# Fitting a minibinder to GldH

The starting design is an 88-residue minibinder modeled against the gliding motility lipoprotein GldH from Cryomorphaceae.

Target: MKHLILFLITITAGINGCSQIGYTAYQKIEGLDVSTKWGKARDADGTKKPALLLAFENTNNYPVSYSFDILLYYEGLLRESGRIEDVCLDGLKSSVGKLNGIYFIPEKFTEEQLKNSDFNFVLEEIQVVKIAQCIDEEEIPQE

Starting design: QERRRFRPRRFRYRGYPFQFFYYYEEGEEAGEAAALRAFIEQLRDEYPLALRRRESGDDDDDDFPLDGDPDVYLNLLAYFEALLERLQ

Co-folded model of the target and the binder:
């Protein structure tokens, strides 16, 4: 109840701009808040391509490991899919952007098709597991 | 309709409030080196933005932990470029 009232006030004050394509809330599950945005990212050849940018906020005060499917449809037919597994996020931290976040570059769509109303995506099989700690590959040394 | 599978590689920079990671597709010949190249290019793209933000004193920053210290970008670039050289 209080969140809805505060959110309404914030919406009327802050959202009158053109930010329809900013991060859009997608789902909340097991304390993990998922949102999405279309942007650009570099592929393996260094070329900027349209990319689905994903933002995750861990609202738990403990670390989680999460996995999910990304399904891309055109005219109701599944055309491309991927799965990201075992992403770790510390308690009360966010994963956002291209250096600390996840993005997916569709390979079976033209940019025009991605803007078409016949295109849609779905995140499915979102699994969130409480873990003891995140394990890092390496610590980057300080100077 | 084979599902592409991706795995993250996670790195911590001591004293920073978040982790750096990139992810790569399992089973691809380009593999991790291609993903790391893309990540390095992303660092290069963001460095001038961080510099401009520090010089302007702009207070409307994102939540990106790196935008407060552009010199960290150079350290990260040196580290990840060396890592890429080892992966070749």
């Amino acid at each position: 109840m209080k969140h809805l009232i505060l959110f309404l006030i914030t919406i009327t004050a802050g959202i009158n701009g053109c930010s329809q394509i900013g991060y859009t809330a997608y789902q909340k599950i097991e304390g993990l808040d998922v949102s999405t945005k279309w942007g650009k990212a570099r592929d393996a050849d260094g070329t900027k391509k349209p990319a689905l940018l994903l933002a995750f906020e861990n609202t738990n005060n403990y670390p989680v490991s999460y996995s999910f499917d990304i399904l891309l449809y055109y005219e109701g037919l599944l055309r491309e899919s991927g799965r990201i597994e075992d992403v770790c996020l510390d308690g009360l931290k966010s994963s956002v952007g291209k250096l600390n976040g996840i993005y997916f570059i569709p390979e079976k769509f033209t940019e025009e098709q991605l803007k078409n109303s016949d295109f849609n995506f779905v995140l499915e099989e979102i699994q969130v597991v409480k873990i003891a700690q995140c394990i890092d590959e390496e610590e980057i040394p300080q100077e | 309709q084979e599902r592409r599978r991706f795995r993250p590689r996670r790195f911590r920079y001591r004293g920073y409030p978040f982790q750096f990671f990139y992810y790569y597709e399992e089973g691809e010949e380009a593999g991790e080196a291609a993903a790391l190249r893309a990540f390095i290019e992303q660092l290069r793209d963001e460095y001038p933005l961080a510099l401009r933000r520090r010089e302007s004193g702009d207070d409307d920053d994102d939540d990106f932990p790196l935008d407060g210290d552009p010199d960290v970008y150079l350290n990260l670039l040196a580290y990840f470029e060396a890592l890429l050289e080892r992966l070749q």

The binder's arginine-rich first strand runs along target Arg83 to Cys88 and the acidic tail beyond Cys134. Its first helix faces target Arg42 and Leu99, and its second meets target Ile140.

All structures and binding effects here are computed estimates, untested by experiment. Each candidate changes the binder in the reference, the best design so far.

## The target's tail and Ala44

Problem: Binder Phe11 lies against target Glu137, Glu138 and Ile140. What does Phe11 to Tyr do?

Solution: The candidate is predicted to bind more tightly and becomes the reference. Tyr keeps the same neighbors, and its hydroxyl may suit these polar surroundings.

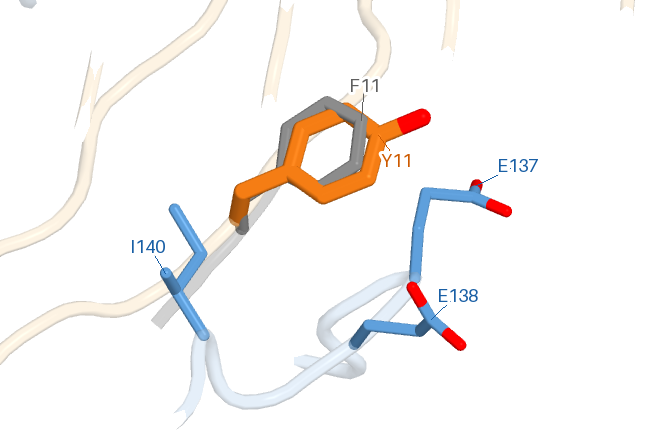
Phe11 to Tyr beside target Glu137, Glu138 and Ile140, with the old side chain gray, the new orange and the target blue. In every panel, a dashed line is a polar contact in that particular model; some don't hold up in repeat predictions, and the text doesn't count them.

Problem: Binder Ala34 only grazes target Ala44. How does Ala34 to Leu fare?

Solution: It is a better predicted binder, and the change is kept. Leu rests against target Ala44, while binder Arg37 and Ala38 gain contacts there, suggesting a snugger helix.

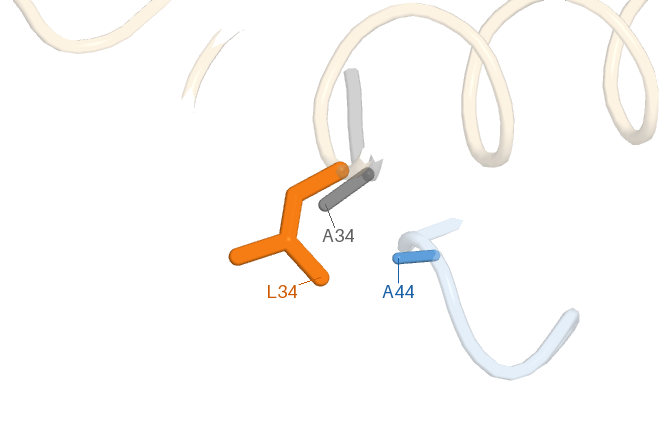
Ala34 to Leu beside target Ala44.

Problem: Binder Arg14 touches target Gln142, and Leu34 touches target Ala44. What follows from Arg14 to Ala with Leu34 to Glu?

Solution: Predicted binding is weaker. Ala hardly reaches the tail, and Glu sets a charge against nonpolar target Ala44. Either could be responsible.

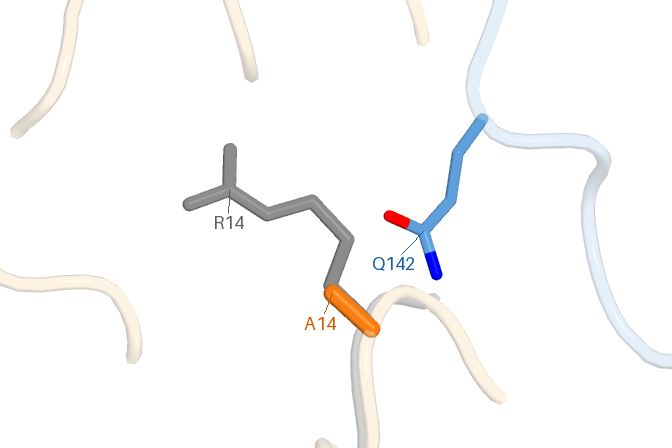
Arg14 to Ala near target Gln142.

Problem: Binder Arg10 forms salt bridges with target Asp90 and Asp136 and hydrogen-bonds to the Cys88 backbone. Binder Tyr79 hydrogen-bonds to target Glu138. What about Arg10 to Leu with Tyr79 to Leu?

Solution: This candidate is predicted to bind far more weakly. The leucines still touch the tail but make none of those bonds. Both lose plausible anchors, so neither alone can be blamed.

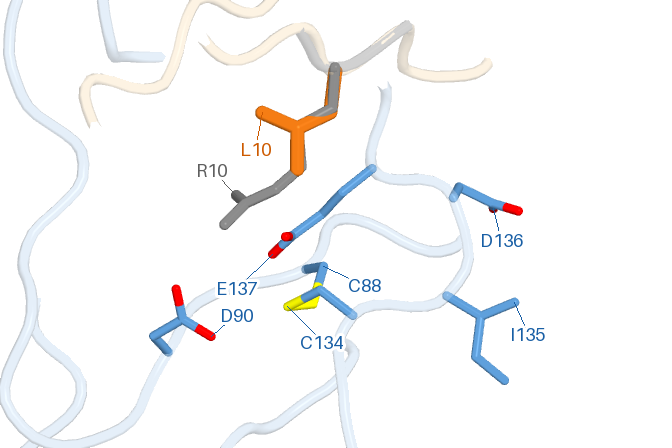
Arg10 to Leu among target Cys88, Asp90, Asp136 and Glu137.

Problem: Binder Arg10 pairs with those aspartates, and Ala38 sits against target Asp43 and Ala44. How does Arg10 to Glu with Ala38 to Trp compare?

Solution: It is a far poorer predicted binder and cannot be placed reliably on the target. Glu may be repelled by the aspartates, Trp may crowd the helix contact, or both.

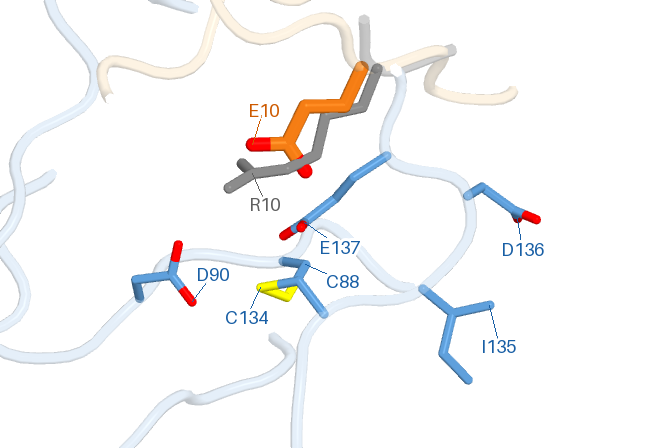
Arg10 to Glu near target Asp90, Asp136 and Glu137.

## The binder's first strand, loop and first helix

Problem: Binder Pro8 rests on target Asp86. What does Pro8 to His do?

Solution: The candidate is predicted to bind more weakly. His only brushes the target, and binder Arg7 loses its salt bridge to target Asp86. Proline's rigidity may keep this strand aligned.

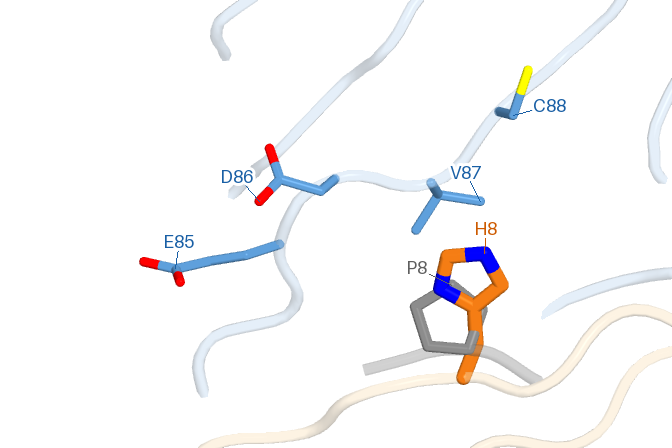
Pro8 to His beside target Glu85 to Cys88.

Problem: Binder Phe64, in a loop, has no lasting target contact. What follows from Phe64 to Ser?

Solution: Predicted binding is far weaker. Ser makes no lasting contact either, so direct interactions cannot explain this. Contacts shift elsewhere, and the ring may support the binder's own shape.

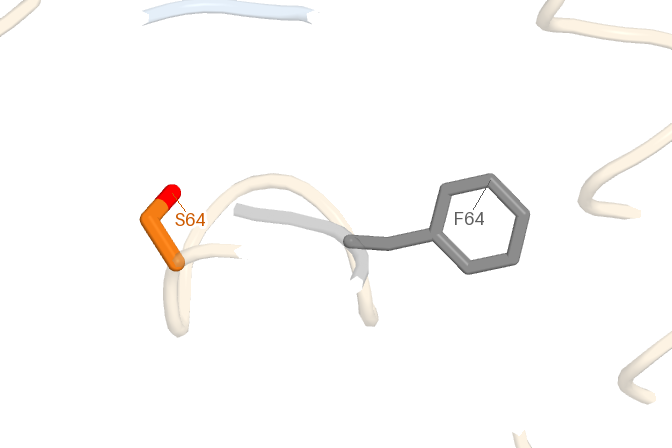
Phe64 to Ser, with the old binder laid onto the new pose and no target residue close enough to draw.

Problem: Binder Gln42 hydrogen-bonds to the target Arg42 backbone and touches Lys98 and Leu99. Binder Glu46 also touches target Leu99. What about Gln42 to Asn with Glu46 to Tyr?

Solution: The pair gives a better predicted binder and becomes the reference. Asn keeps the backbone bond and adds one to target Tyr103, while Tyr offers target Leu99 a ring instead of a charge. Either or both may help.

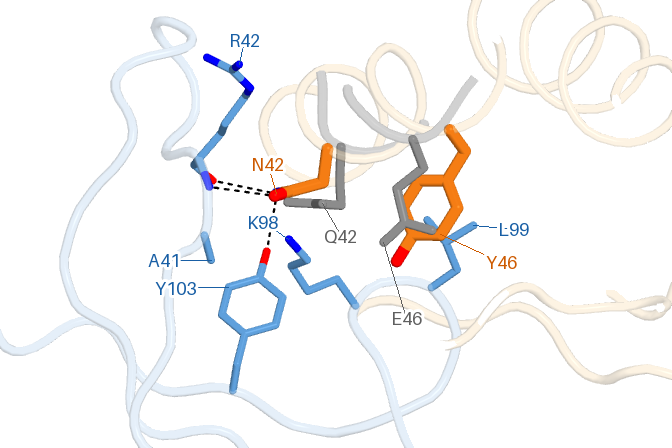
Gln42 to Asn and Glu46 to Tyr near target Arg42, Lys98, Leu99 and Tyr103.

Problem: Binder Pro8 still meets target Asp86, and Phe64 has no lasting contact. How does Pro8 to His with Phe64 to Ser fare in this reference?

Solution: It is predicted to bind more weakly. His lies against target Val87, Ser stays out of contact, and binder Arg7 again loses target Asp86. Both changes were also unfavorable separately.

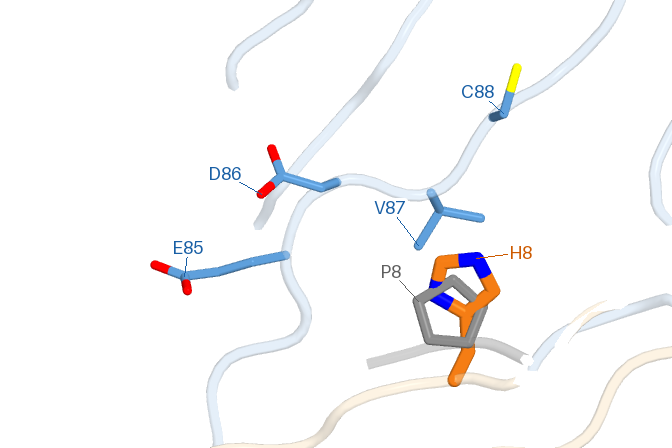
Pro8 to His beside target Asp86 and Val87.

Problem: Binder Leu43 lies against target Leu99. What does Leu43 to Arg do?

Solution: The result is a far poorer predicted binder. Arg scarcely reaches target Leu99, and binder Phe18 loses touch with it too. A charge probably disrupts this hydrophobic cluster.

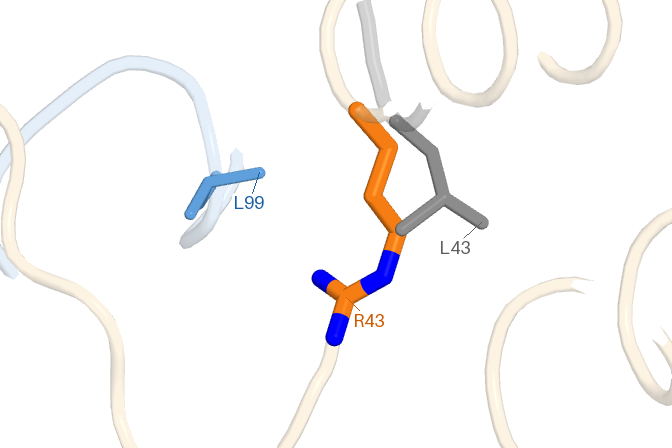
Leu43 to Arg beside target Leu99.

Problem: Binder Arg14 touches target Gln142, and Asn42 hydrogen-bonds to target Arg42 and Tyr103. What follows from Arg14 to Phe with Asn42 to Leu?

Solution: Predicted binding weakens. Phe retains its neighbor, while Leu touches target Lys98 and Leu99 but cannot make Asn's hydrogen bonds. That loss is a plausible cause, though not isolated.

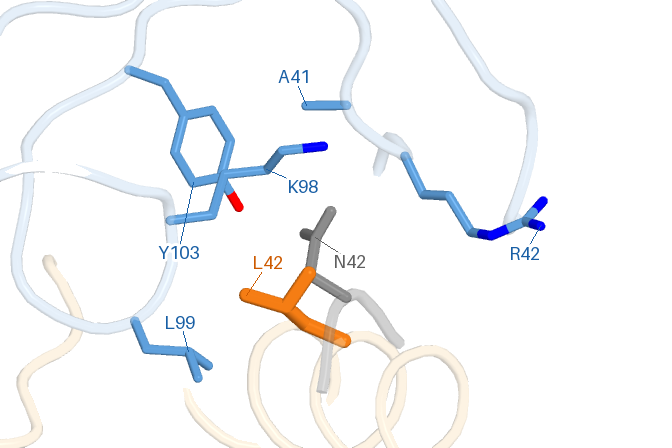
Asn42 to Leu among target Arg42, Lys98, Leu99 and Tyr103.

## The binder's aromatic side chains and their neighbors

Problem: Binder Phe39 touches target Leu99. Binder Tyr79 hydrogen-bonds to target Glu138 and lies on Ile140 and Pro141. What about Phe39 to Tyr with Tyr79 to Phe?

Solution: Predicted binding is about the same, so the reference stands. Both rings keep their neighbors. Tyr39 gains a hydrogen bond to the target Leu99 backbone as Phe79 gives one up, so the effects may be small or may cancel.

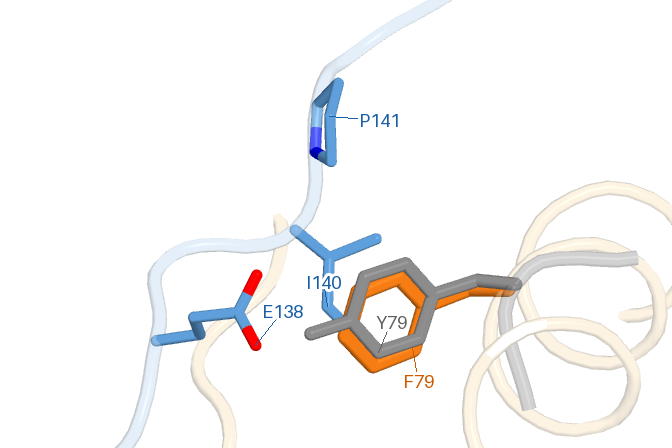
Tyr79 to Phe beside target Glu138, Ile140 and Pro141.

Problem: Binder Tyr11 lies against target Glu137, Glu138 and Ile140. How does Tyr11 to His compare?

Solution: It is a comparable predicted binder and is not adopted. His keeps target Glu137 and Ile140, suggesting that another polar ring can serve here.

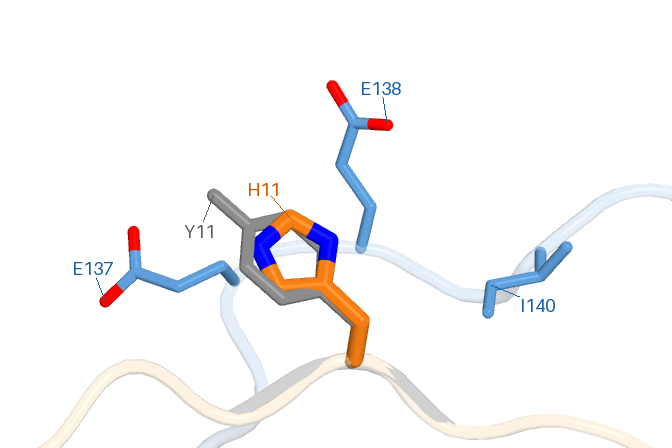
Tyr11 to His beside target Glu137, Glu138 and Ile140.

Problem: Binder Tyr11 covers that same stretch, and Leu76 grazes target Ile140. What does Tyr11 to Gln with Leu76 to Ala do?

Solution: The candidate is predicted to bind more weakly. Gln bonds to the target Glu138 backbone but loses the ring's packing, Ala has no lasting contact, and binder Arg12's backbone pairing shifts. Either change may loosen the hold on the tail.

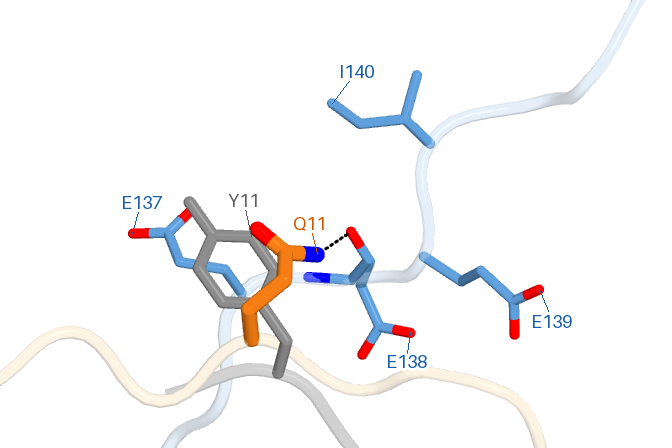
Tyr11 to Gln beside target Glu137 to Ile140.

Problem: Binder Phe21, in the second strand, touches target Ile84, Val87 and Ile102. What follows from Phe21 to Pro?

Solution: Predicted binding is far weaker, and no dependable arrangement emerges. Proline lacks a backbone NH and probably distorts the strand.

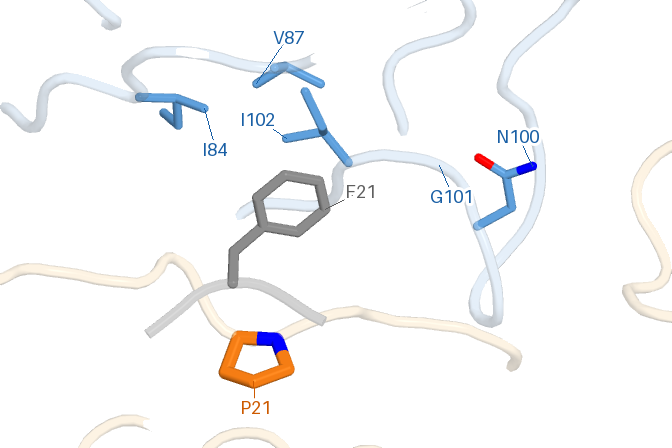
Phe21 to Pro, laid onto the earlier design's pose, near target Ile84, Val87 and Ile102.

Problem: Binder Tyr46 rests on target Leu99. How does Tyr46 to Arg fare?

Solution: It is a poorer predicted binder. Arg still reaches target Leu99, but binder Pro65 no longer does. An uncharged ring probably suits this patch better, especially with target Lys98 nearby.

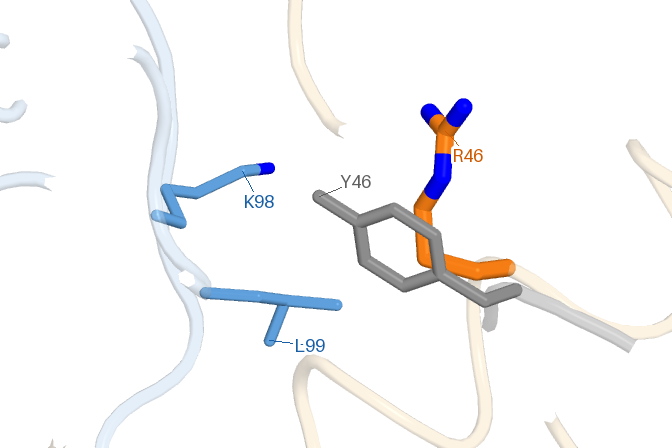
Tyr46 to Arg beside target Lys98 and Leu99.

Problem: Binder Phe21 meets target Ile84, Val87 and Ile102. What about Phe21 to His?

Solution: Predicted binding is essentially unchanged, and Phe stays. His retains only target Ile102, which suggests that proline's penalty comes more from the backbone than from lost hydrophobic contact.

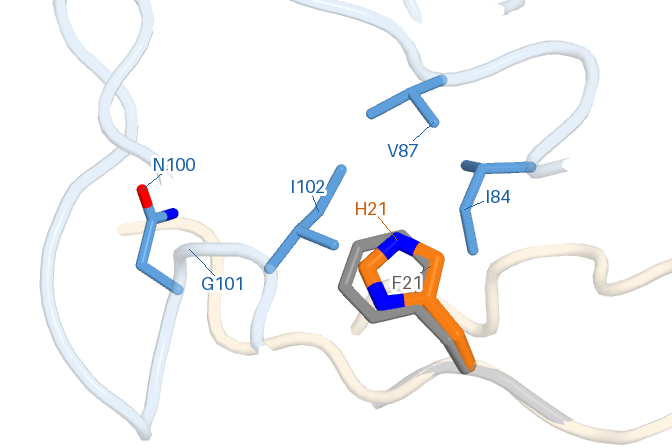
Phe21 to His near target Ile84, Val87 and Ile102.

Problem: Binder Phe39 lies against target Leu99. What does Phe39 to Arg do?

Solution: This candidate is predicted to bind far more weakly. Arg hydrogen-bonds to the backbone of target Lys98, Leu99 and Gly101, but binder Gln19 loses its bonds to that loop. The new bonds apparently cannot offset a charge in the hydrophobic cluster.

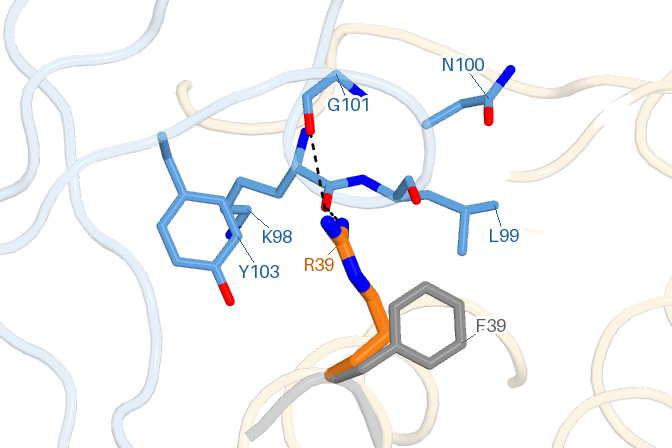
Phe39 to Arg near target Lys98, Leu99 and Gly101.

Problem: Binder Arg12 forms salt bridges with target Asp90 and Asp136, and Arg14 touches target Gln142. How does Arg12 to Tyr with Arg14 to Leu compare?

Solution: Predicted binding is about level, and the reference stays. Tyr keeps the backbone bonds to target Glu138 and Ile140, and Leu keeps Gln142. Binder Arg10 trades the aspartates for target Glu137, so the acidic tail seems to allow alternative pairings.

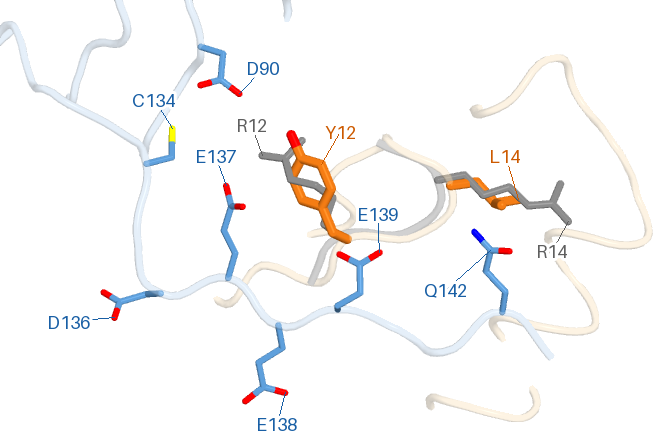
Arg12 to Tyr and Arg14 to Leu near target Asp90, Asp136, Glu137 and Gln142.

## What GldH asks of a binder

The best design carries Phe11 to Tyr, Ala34 to Leu, Gln42 to Asn and Glu46 to Tyr. It is predicted to bind far more tightly than the start, with a confidently modeled interface.

Final design: QERRRFRPRRYRYRGYPFQFFYYYEEGEEAGEALALRAFIENLRDYYPLALRRRESGDDDDDDFPLDGDPDVYLNLLAYFEALLERLQ

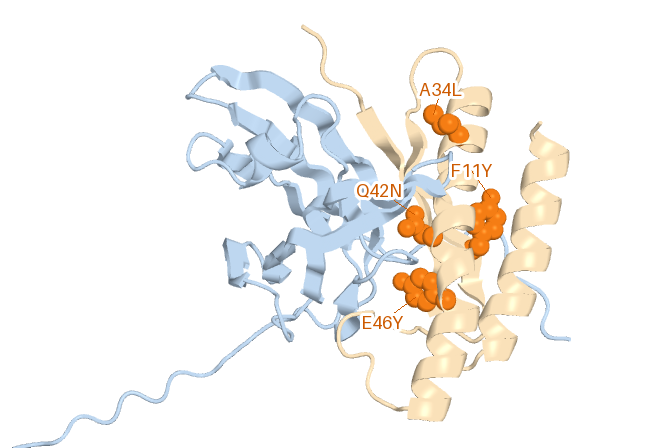
The final complex, with the target pale blue, the binder pale orange and the changed side chains as orange spheres.

Along the target's acidic surface, the predictions favor a backbone-paired binder strand with Pro8 and a polar ring, Tyr or His, at position 11. Arg10 appears worth keeping, although it is only ever changed alongside another residue. Binder Arg12 and Arg14 can be replaced together, and an aromatic at position 79 suits target Ile140 and Pro141.

Around target Leu99, the predictions favor binder Leu43 and aromatics at positions 39 and 46, with hydrogen-bonding Asn42 alongside and Leu34 against target Ala44. They disfavor arginine at binder positions 39, 43 and 46, proline at 21, and serine in place of Phe64, even though that ring has no lasting contact with the target.